How can a binder cover a surface where small hydrophobic side chains on a helix lie beside aspartates and mixed polar and nonpolar loops? It must fit the greasy parts without leaving buried polar groups unpaired. The target posing this problem is gluconokinase from Actinomycetota, and the binder is a nanobody.

Target sequence: MPVVIVVMGATGTGKSTLAAALATSLAWEFQEGDDLHPASNIAKMAAGEALSDDDREPWLDRISAWIETRLQTQLPAVITCSALKRQYRDRLAAAGVAFVHLNPDRETIANRLAQRTGHFMDASLLESQLELLEPLASDEVGLVVDGNEQTGPLAASVIGRLGLTVKR

Starting nanobody: QVQLQESGGGLVQAGGSLRLSCAASGSSISSFIVGWYRQAPGKQRELVAVIYSRITWYADSVKGRFTISRDNAKNTVYLQMDSLRPEDTAVYYCNANPPGLVDNRYWGQGTQVTVSS

In silico complex, binder last:
């Protein structure tokens, strides 16, 4: 049974909403993975610049260290991280870690982003995010879930499929 | 869509303080990367402070004097500017961007800060 759940997916998929619902239902800690960015990454993102692999290294190091602490102390938790590429997931993978890939279809992503921004997303930008996504491989420990479902039923499904029990 | 309105600018003597506000409507500010920029006459717009999630960033020119903060209940981001100097004179703009989306940037109309010697 996992000790750490990593909720992953592209921007606009609802990762934080699902992760918070999971943490609440399990009575586990919730950590927003973006909270672990170095400040220079936040400045770069604010300027509209994409992060390089070099920019991501210290961020992934901090997430990996945070996960390792949870595994060593057996204090279960849910963390968000886009983790779109296998190489990023390999940095986070360990015994006791399970990935939950929140995967809504393109139309749902576009609609959610339009609601946040107030206008329809450029299709080429959405395509570039989806092209970065490397699906969970069969040798990876995790689930792909239908991100079109409502958060409550979706969280219950994840908990059941991971063999976990809702805390009363 | 998010709409941003800056306020709190004005004329202040060197060494003084001002607090700028960036009030958002249309969407929750808590899910955006929010930056304060400034543009002095004849110069390029420069990023001075950013807040996202629990992380803040400051340009070296303002570090230790400016403080960015967010009040989610008021849907507002603040820039507290202390120990103001004449070189801080500029129009200040707030900007909001969802993480990972570079072409959905929202700007306010700006607020003038003038620091007299």
């Amino acid at each position: 049974m996992p000790v750490v759940i990593v909720v992953m997916g592209a921007t606009g998929t609802g990762k934080s909403t699902l992760a918070a619902a999971l943490a609440t239902s399990l009575a586990w800690e919730f950590q927003e993975g973006d909270d672990l960015h170095p400040a220079s990454n936040i400045a770069k993102m604010a300027a509209g610049e994409a992060l390089s692999d070099d920019d991501r290294e210290p961020w992934l190091d901090r997430i990996s260290a945070w996960i390792e602490t949870r595994l060593q102390t057996q204090l279960p938790a849910v963390i968000t991280c886009s983790a779109l590429k296998r190489q990023y997931r390999d940095r986070l993978a360990a015994a006791g870690v399970a990935f939950v890939h929140l995967n809504p279809d393109r139309e749902t992503i576009a609609n959610r982003l339009a609601q946040r921004t107030g206008h329809f997303m450029d299709a080429s930008l959405l395509e570039s995010q989806l092209e970065l996504l490397e699906p969970l491989a069969s040798d990876e420990v995790g689930l792909v879930v239908d991100g079109n479902e409502q958060t409550g039923p979706l969280a219950a499904s994840v908990i059941g499929r991971l063999g976990l029990t809702v805390k009363r | 869509q998010v709409q941003l309105q800056e306020s709190g600018g004005g004329l202040v003597q060197a060494g003084g303080s001002l607090r700028l506000s960036c009030a958002a409507s249309g969407s929750s500010i808590s899910s955006f990367i929010v930056g304060w920029y400034r543009q002095a006459p004849g110069k390029q717009r420069e990023l001075v402070a950013v807040i996202y999630s629990r992380i803040t960033w400051y340009a070296d020119s303002v570090k230790g004097r400016f403080t960015i903060s967010r009040d989610n209940a008021k849907n507002t981001v603040y820039l507290q500017m202390d120990s103001l100097r004449p070189e801080d004179t500029a129009v200040y703009y707030c900007n909001a961007n969802p993480p990972g989306l570079v072409d959905n940037r929202y700007w306010g109309q700006g607020t003038q800060v003038t620091v007299s010697s």

All structures here are modelled, so read every effect on binding as a prediction, not a measurement. Numbering is sequential along each chain and follows no antibody scheme. Each step makes replacements in the incumbent, the best nanobody so far.

## Step 1

Can you tell whether Ser31 to Lys in CDR1, Trp57 to Phe in CDR2 and Val102 to Met in CDR3 together improve or worsen binding? They are predicted to worsen it greatly.

In the starting design, Trp57 rests on the target's helical Ala39 and Ala43, Val102 meets target Gly48, and Ser31 has no steady partner. The variant cannot be placed reliably, so contacts cannot identify the culprit. The starting design stays.

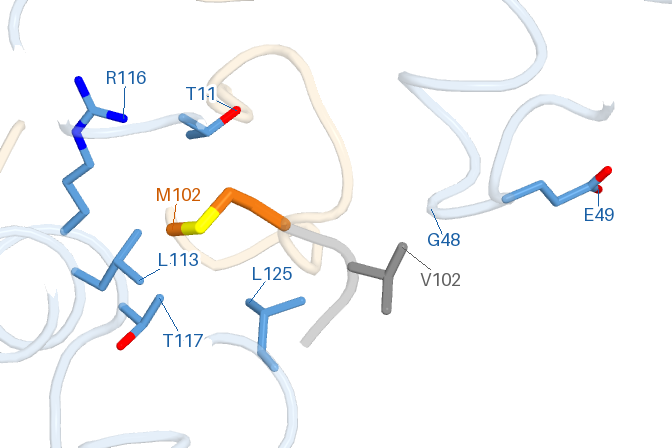
Val102 to Met, with the old side chain gray, the new one orange, and target residues including Gly48, Glu49 and Arg116 blue. The close-ups each come from a single predicted structure, whose polar contacts are dashed; the discussion ignores those that don't recur across predictions.

## Step 2

Would Trp57 to Tyr, with Gly100 to Asp in CDR3, tighten or loosen the grip? Likely neither, according to the model.

Tyr57 covers the same target alanines, suggesting that a smaller aromatic ring can serve. Asp100 trades glycine's backbone hydrogen bond to target Gln129 for packing there and hydrogen bonding to target Thr11. Binder Pro99 loses its own backbone bond to Thr11 and rests against it instead. Gains and losses seem to cancel, and neither replacement is kept.

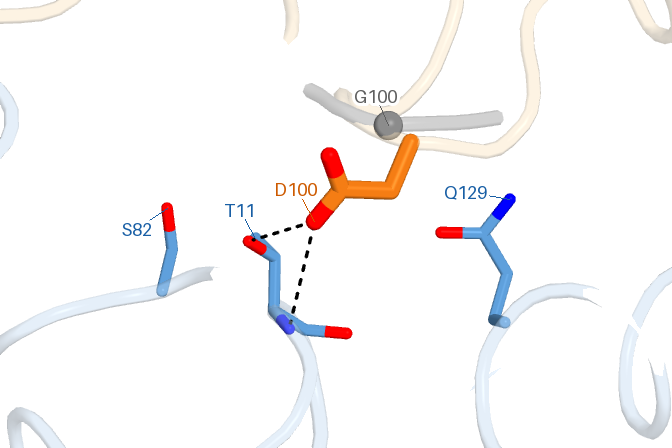
Gly100 to Asp, with target Thr11, Ser82 and Gln129.

## Step 3

In which direction do Pro99 to Leu, Gly100 to Asp and Leu101 to Pro, all in CDR3, push binding? Upward, in the prediction.

The pose shifts. Leu99 gives up proline's backbone bond to target Thr11 and lies against target Asp34 and Met45, while Asp100 leans on Thr11. Pro101 retains only Gln129 from leucine's target patch of Thr11, Met121, Leu125 and Gln129. Binder Ile33 gains target Ile42, although CDR2 loses some hydrogen bonding.

Better nonpolar coverage of the helix may outweigh the losses, but no replacement is isolated. All three enter the new incumbent.

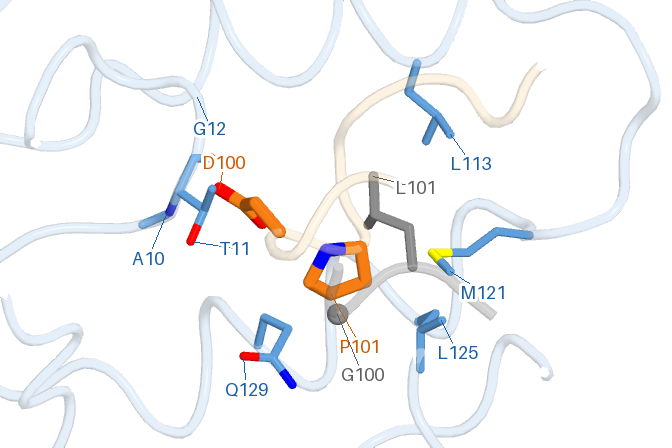
Leu101 to Pro and Gly100 to Asp, with target residues including Thr11, Met121, Leu125 and Gln129.

## Step 4

In the computational model, do Asp100 to Glu, Val102 to Ile and Arg105 to Ile in CDR3 tighten or loosen the complex? They loosen it.

Ile102 engages more than valine did, reaching target Gly12 and Leu113 and bonding through its backbone to target Arg116. However, Glu100 leaves target Thr11 and only grazes the following residues. Ile105 loses arginine's hydrogen bond to the target's Ala46 backbone, which a hydrocarbon side chain cannot supply, and its contact with target Gly48. These losses plausibly dominate, and the incumbent stays.

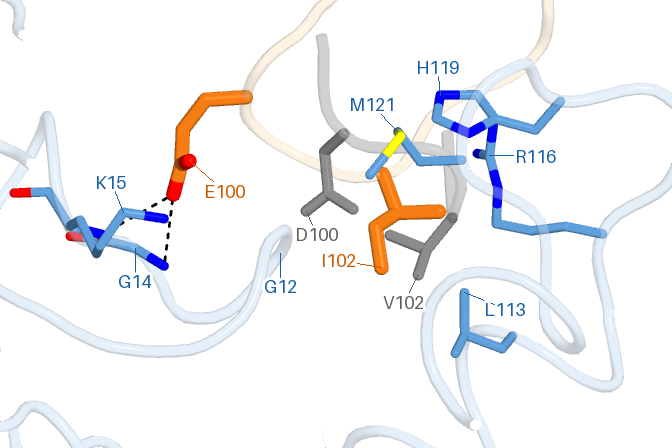
Val102 to Ile and Asp100 to Glu, with the old binder laid onto the new pose near target Gly12, Gly14, Leu113 and Arg116.

## Step 5

Should Ile33 to Phe in CDR1, with Asp100 to Val, be considered a downgrade from the incumbent? Yes, a large predicted downgrade.

Ile33 nestles against target Ile42, Met45 and Ala46, and Asp100 touches target Thr11. A phenyl ring may be too bulky for that helix face, but the variant has no dependable modelled arrangement in which to check this. Both replacements are dropped.

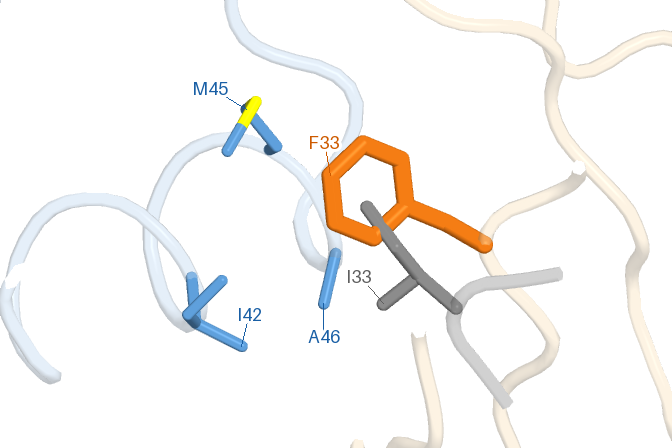
Ile33 to Phe, with target Ile42, Met45 and Ala46.

## Step 6

Can you tell whether Ile33 to Leu, with Val50 to Leu in CDR2, improves or worsens binding? The pair worsens predicted binding sharply.

Both original side chains meet target Ala46, and both branch at the beta carbon. Leucine branches farther out, and the variant finds no convincing position on the target. Since both sites remain hydrophobic, shape probably matters at one or both. The incumbent stands.

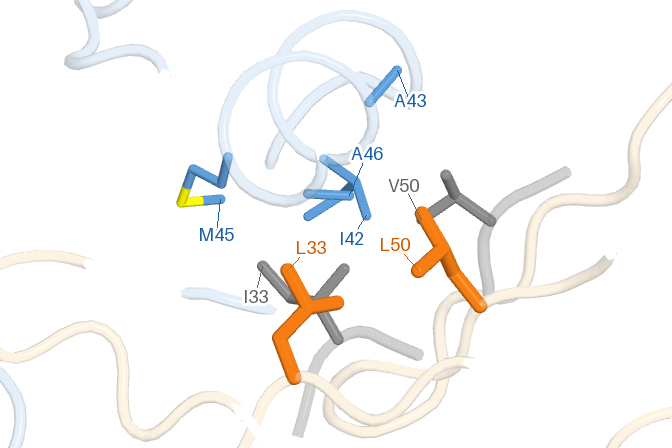
Ile33 to Leu and Val50 to Leu, with target Ile42, Ala43, Met45 and Ala46.

## Step 7

Would Asp100 to Gly and Arg105 to Gln tighten or loosen the grip? They are expected to loosen it greatly.

Asp100 touches target Thr11, while Arg105 bonds to the backbone of target Ala46. Glycine adds flexibility and glutamine has less reach, either of which might unsettle CDR3. The variant's placement is too uncertain to tell, and the starting loop does accommodate Gly100. Neither replacement is kept.

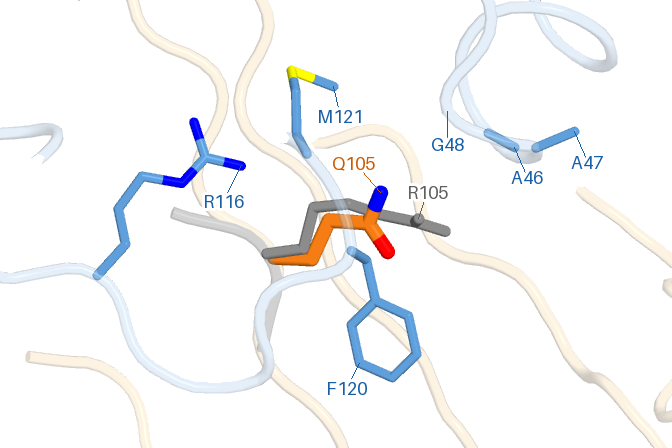
Arg105 to Gln, with the variant laid onto the earlier design's pose near target Ala46, Ala47 and Gly48.

## Step 8

In which direction do Leu99 to Glu and Asp100 to Lys push binding? Downward, the model predicts.

Both new charges find partners: Glu99 forms a salt bridge with target Arg116, and Lys100 with target Asp34. Lys100 also takes over the contact with target Met45 from Leu99, while binder Ile33 loses target Ile42. Salt bridges must repay the cost of stripping water from their charges, and these may not compensate for the lost leucine. The incumbent remains.

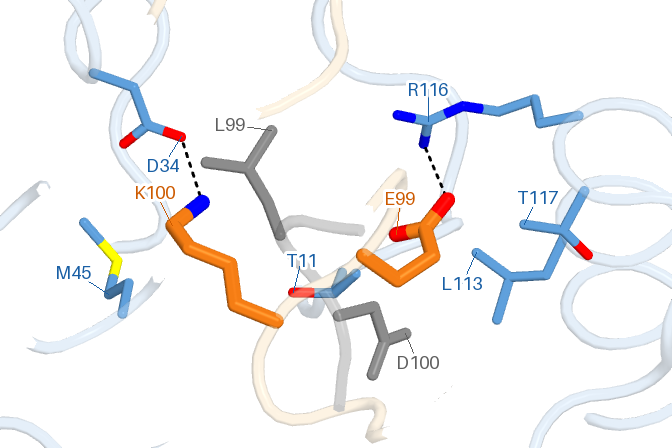
Leu99 to Glu and Asp100 to Lys, with the old binder laid onto the new pose near target Asp34, Met45, Leu113 and Arg116.

## Step 9

In the computational model, do Arg54 to Glu in CDR2 and Asp100 to Trp tighten or loosen the complex? They tighten it.

Where aspartate meets only target Thr11, the broad indole also spreads over target Leu113, Thr117 and Met121. The pose shifts, bringing binder Phe32, Ile55 and Val102 against target Thr117, His37 and His119, respectively. Position 54 has no steady partner before or after, so tryptophan is the likelier contributor, though the charge reversal is not tested alone. Both replacements carry forward.

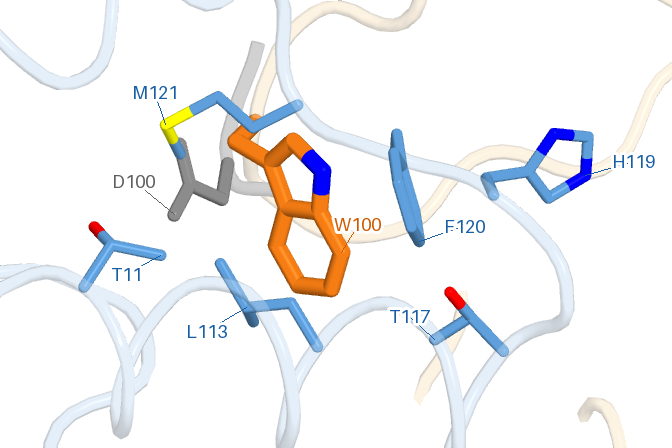
Asp100 to Trp, with the old binder laid onto the new pose near target Thr11, Leu113, Thr117 and Met121.

## Step 10

Should Phe32 to Leu in CDR1, with Asn97 to Phe in CDR3, count as a downgrade? No, it is a predicted upgrade.

Their own contacts do not explain it. Leu32 gives up target Thr117 and merely brushes target Arg116, and Phe97 has no steady partner where asparagine skimmed target Ala46.

The benefit may be indirect: binder Leu47 gains target Ala46, and binder Val50 gains target Ile42 and Ala43. Meanwhile, binder Ile33 loses target Met45, and Trp100 stops packing against target Thr11 and Leu113. Both replacements join the incumbent.

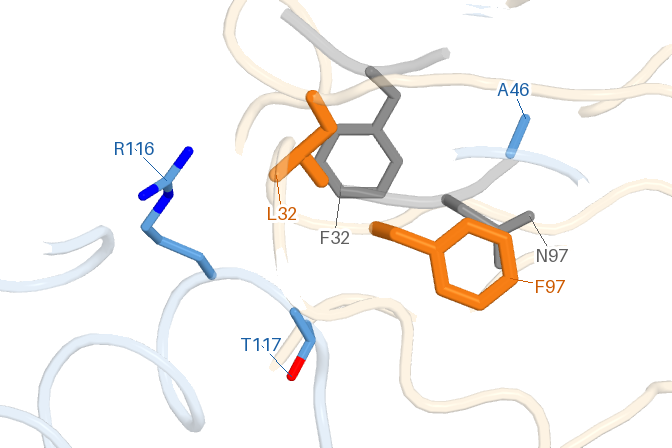
Phe32 to Leu and Asn97 to Phe, with target Ala46, Arg116 and Thr117.

## Step 11

Can you tell whether Ser31 to Lys, Leu32 to Glu and Ile33 to Phe improve or worsen binding? They make predicted binding far worse.

Glu32 gains a salt bridge to target Arg116, but position 31 loses its backbone hydrogen bond to that residue. Phe33 keeps target Ala46 while losing Ile42, and binder Val50 and Ile55 lose target Ala43 and His37, respectively. As in step 5, the ring may disturb the fit along the helix, although it again comes with other replacements. None is kept.

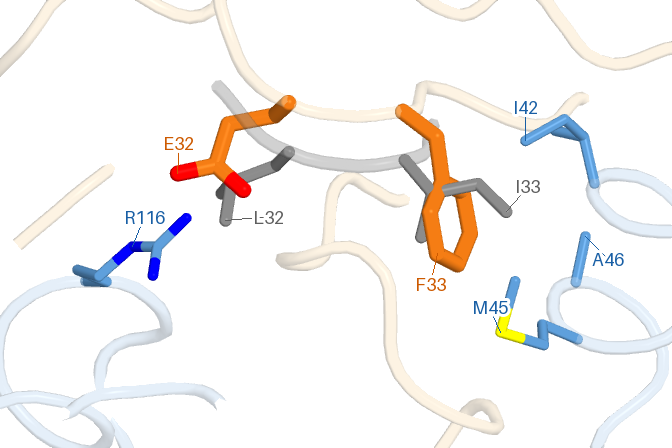
Ile33 to Phe and Leu32 to Glu, with target Ile42, Met45, Ala46 and Arg116.

## Step 12

Would Leu99 to Phe, Pro101 to Leu and Arg105 to Gln tighten or loosen the grip? They loosen the modelled grip severely.

Phe99 adds target His37 and Ile42 to leucine's contacts. But the incumbent's Pro101 now covers target Met121, Leu125 and Gln129, whereas Leu101 meets Thr11 and Leu125. Arg105 now bonds to the backbone of target Phe120 and lies against Asp122, whereas Gln105 only brushes the helix. A weaker hold on this second target patch may explain the result. The incumbent is unchanged.

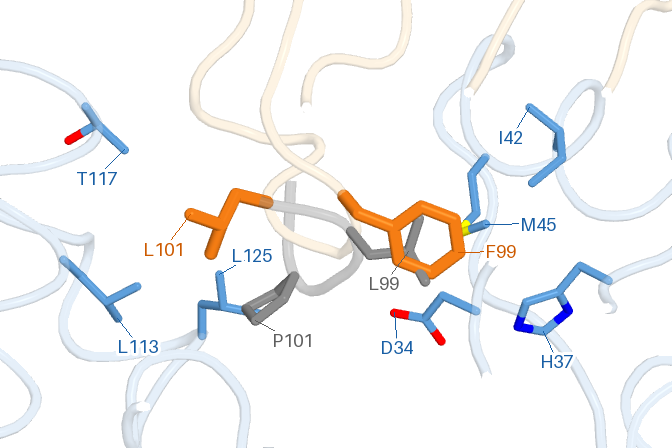
Leu99 to Phe and Pro101 to Leu, with target residues including Asp34, His37, Ile42, Met45 and Leu125.

## Step 13

In which direction do Trp57 to Phe and Trp100 to Gln push binding? The predicted direction is downward.

Phe57 keeps target Ala43 but loses Ala39. Trp100, by now lying across target Met45, Glu49 and Ala50 with a backbone bond to Thr11, gives way to a glutamine that touches and hydrogen bonds only to Thr11. Both replacements cover less surface, which probably costs more than the new contacts of binder Tyr52 and Phe97 return. Both tryptophans stay.

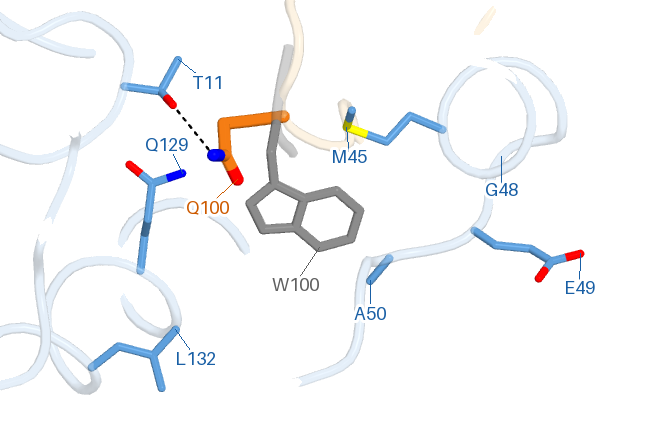
Trp100 to Gln, with target residues including Thr11, Met45, Glu49 and Ala50.

## Step 14

In the computational model, do Ser31 to Ala and Val50 to Ile tighten or loosen the complex? They loosen it greatly.

Val50 meets target Ile42, Ala43 and Ala46, but the larger Ile50 keeps only Ile42, and binder Leu47 also loses Ala46. The extra carbon may prop the surfaces apart. Ala31 also lacks serine's backbone bond to target Arg116, so the cause may be shared. Neither replacement is kept.

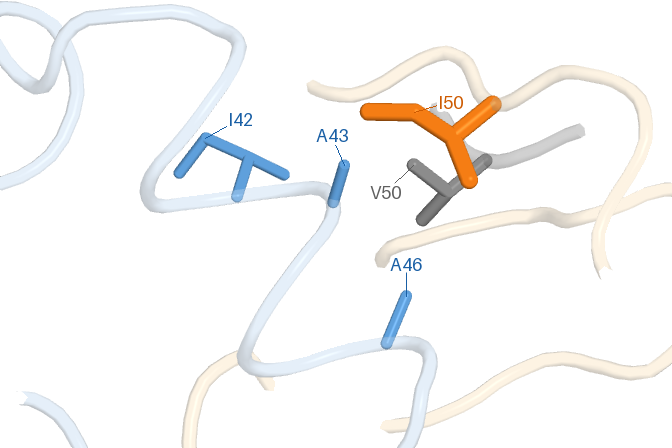
Val50 to Ile, with target Ile42, Ala43 and Ala46.

## Step 15

Should Trp100 to Leu, with Asp103 to Glu in CDR3, be considered a downgrade? Yes, the model makes it a downgrade.

Leu100 leaves target Met45, Glu49 and Ala50 for Thr11, Leu113, Met121 and Gln129. Asp103 hydrogen bonds to the backbone of target Asp122, whereas the longer Glu103 loses that bond and brings its negative charge near Asp122's own. Binder Arg105 also loses its bond to target Phe120. Repulsion and loss of the indole could both contribute, and the incumbent holds.

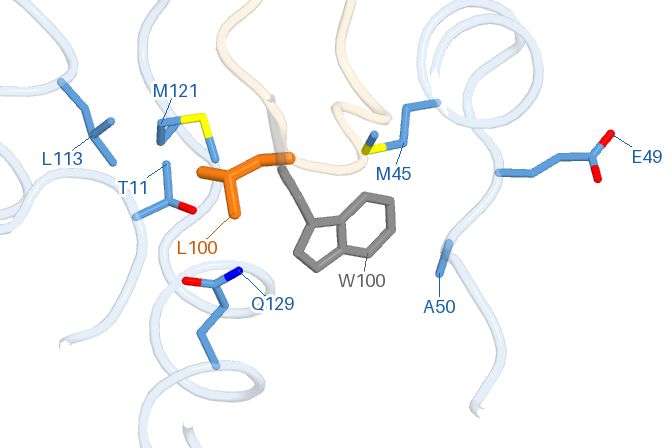
Trp100 to Leu, with target residues including Thr11, Met45, Glu49, Leu113 and Met121.

## What the predictions favor

The best design is the incumbent from step 10, predicted to bind far better than the start. It carries Phe32 to Leu, Arg54 to Glu, Asn97 to Phe, Pro99 to Leu, Gly100 to Trp and Leu101 to Pro.

Final nanobody: QVQLQESGGGLVQAGGSLRLSCAASGSSISSLIVGWYRQAPGKQRELVAVIYSEITWYADSVKGRFTISRDNAKNTVYLQMDSLRPEDTAVYYCNAFPLWPVDNRYWGQGTQVTVSS

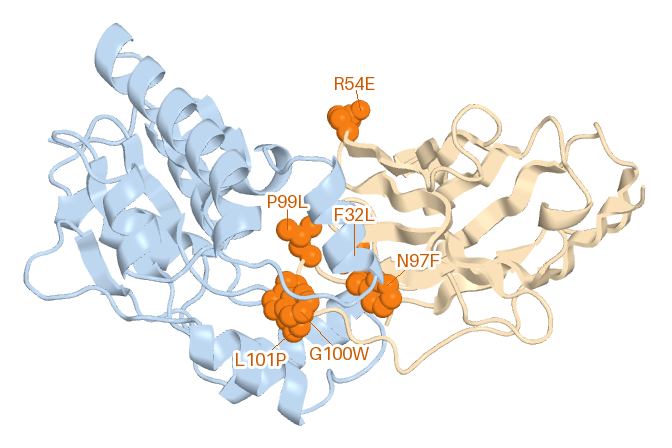
The whole final complex, with the target pale blue, the binder pale orange and side chains that differ from the start as orange spheres.

The predictions favor a closely fitted nonpolar face against the target helix from Ala39 to Ala46. The binder supplies beta-branched Ile33 and Val50, aliphatic Leu47 and Ile55, and aromatic Tyr52 and Trp57, with tyrosine apparently tolerated at 57. Binder Tyr37 and Ser53 add hydrogen bonds to the target's Ala46 backbone and Asp35, respectively.

In CDR3, they favor leucine at 99 and a broad aromatic at 100 beside target Met45, and proline at 101 against target Met121, Leu125 and Gln129. Short Asp103 and long Arg105 bond to the target backbone at Asp122 and Phe120. Binder Leu32, Glu54 and Phe97 belong to improved designs without a clear direct role.

Because the replacements come in groups, each preference remains an inference. The predictions argue against enlarging or rebranching binder positions 33 and 50, shrinking Trp100, lengthening Asp103, removing Arg105, or exchanging fitted nonpolar contacts for salt bridges.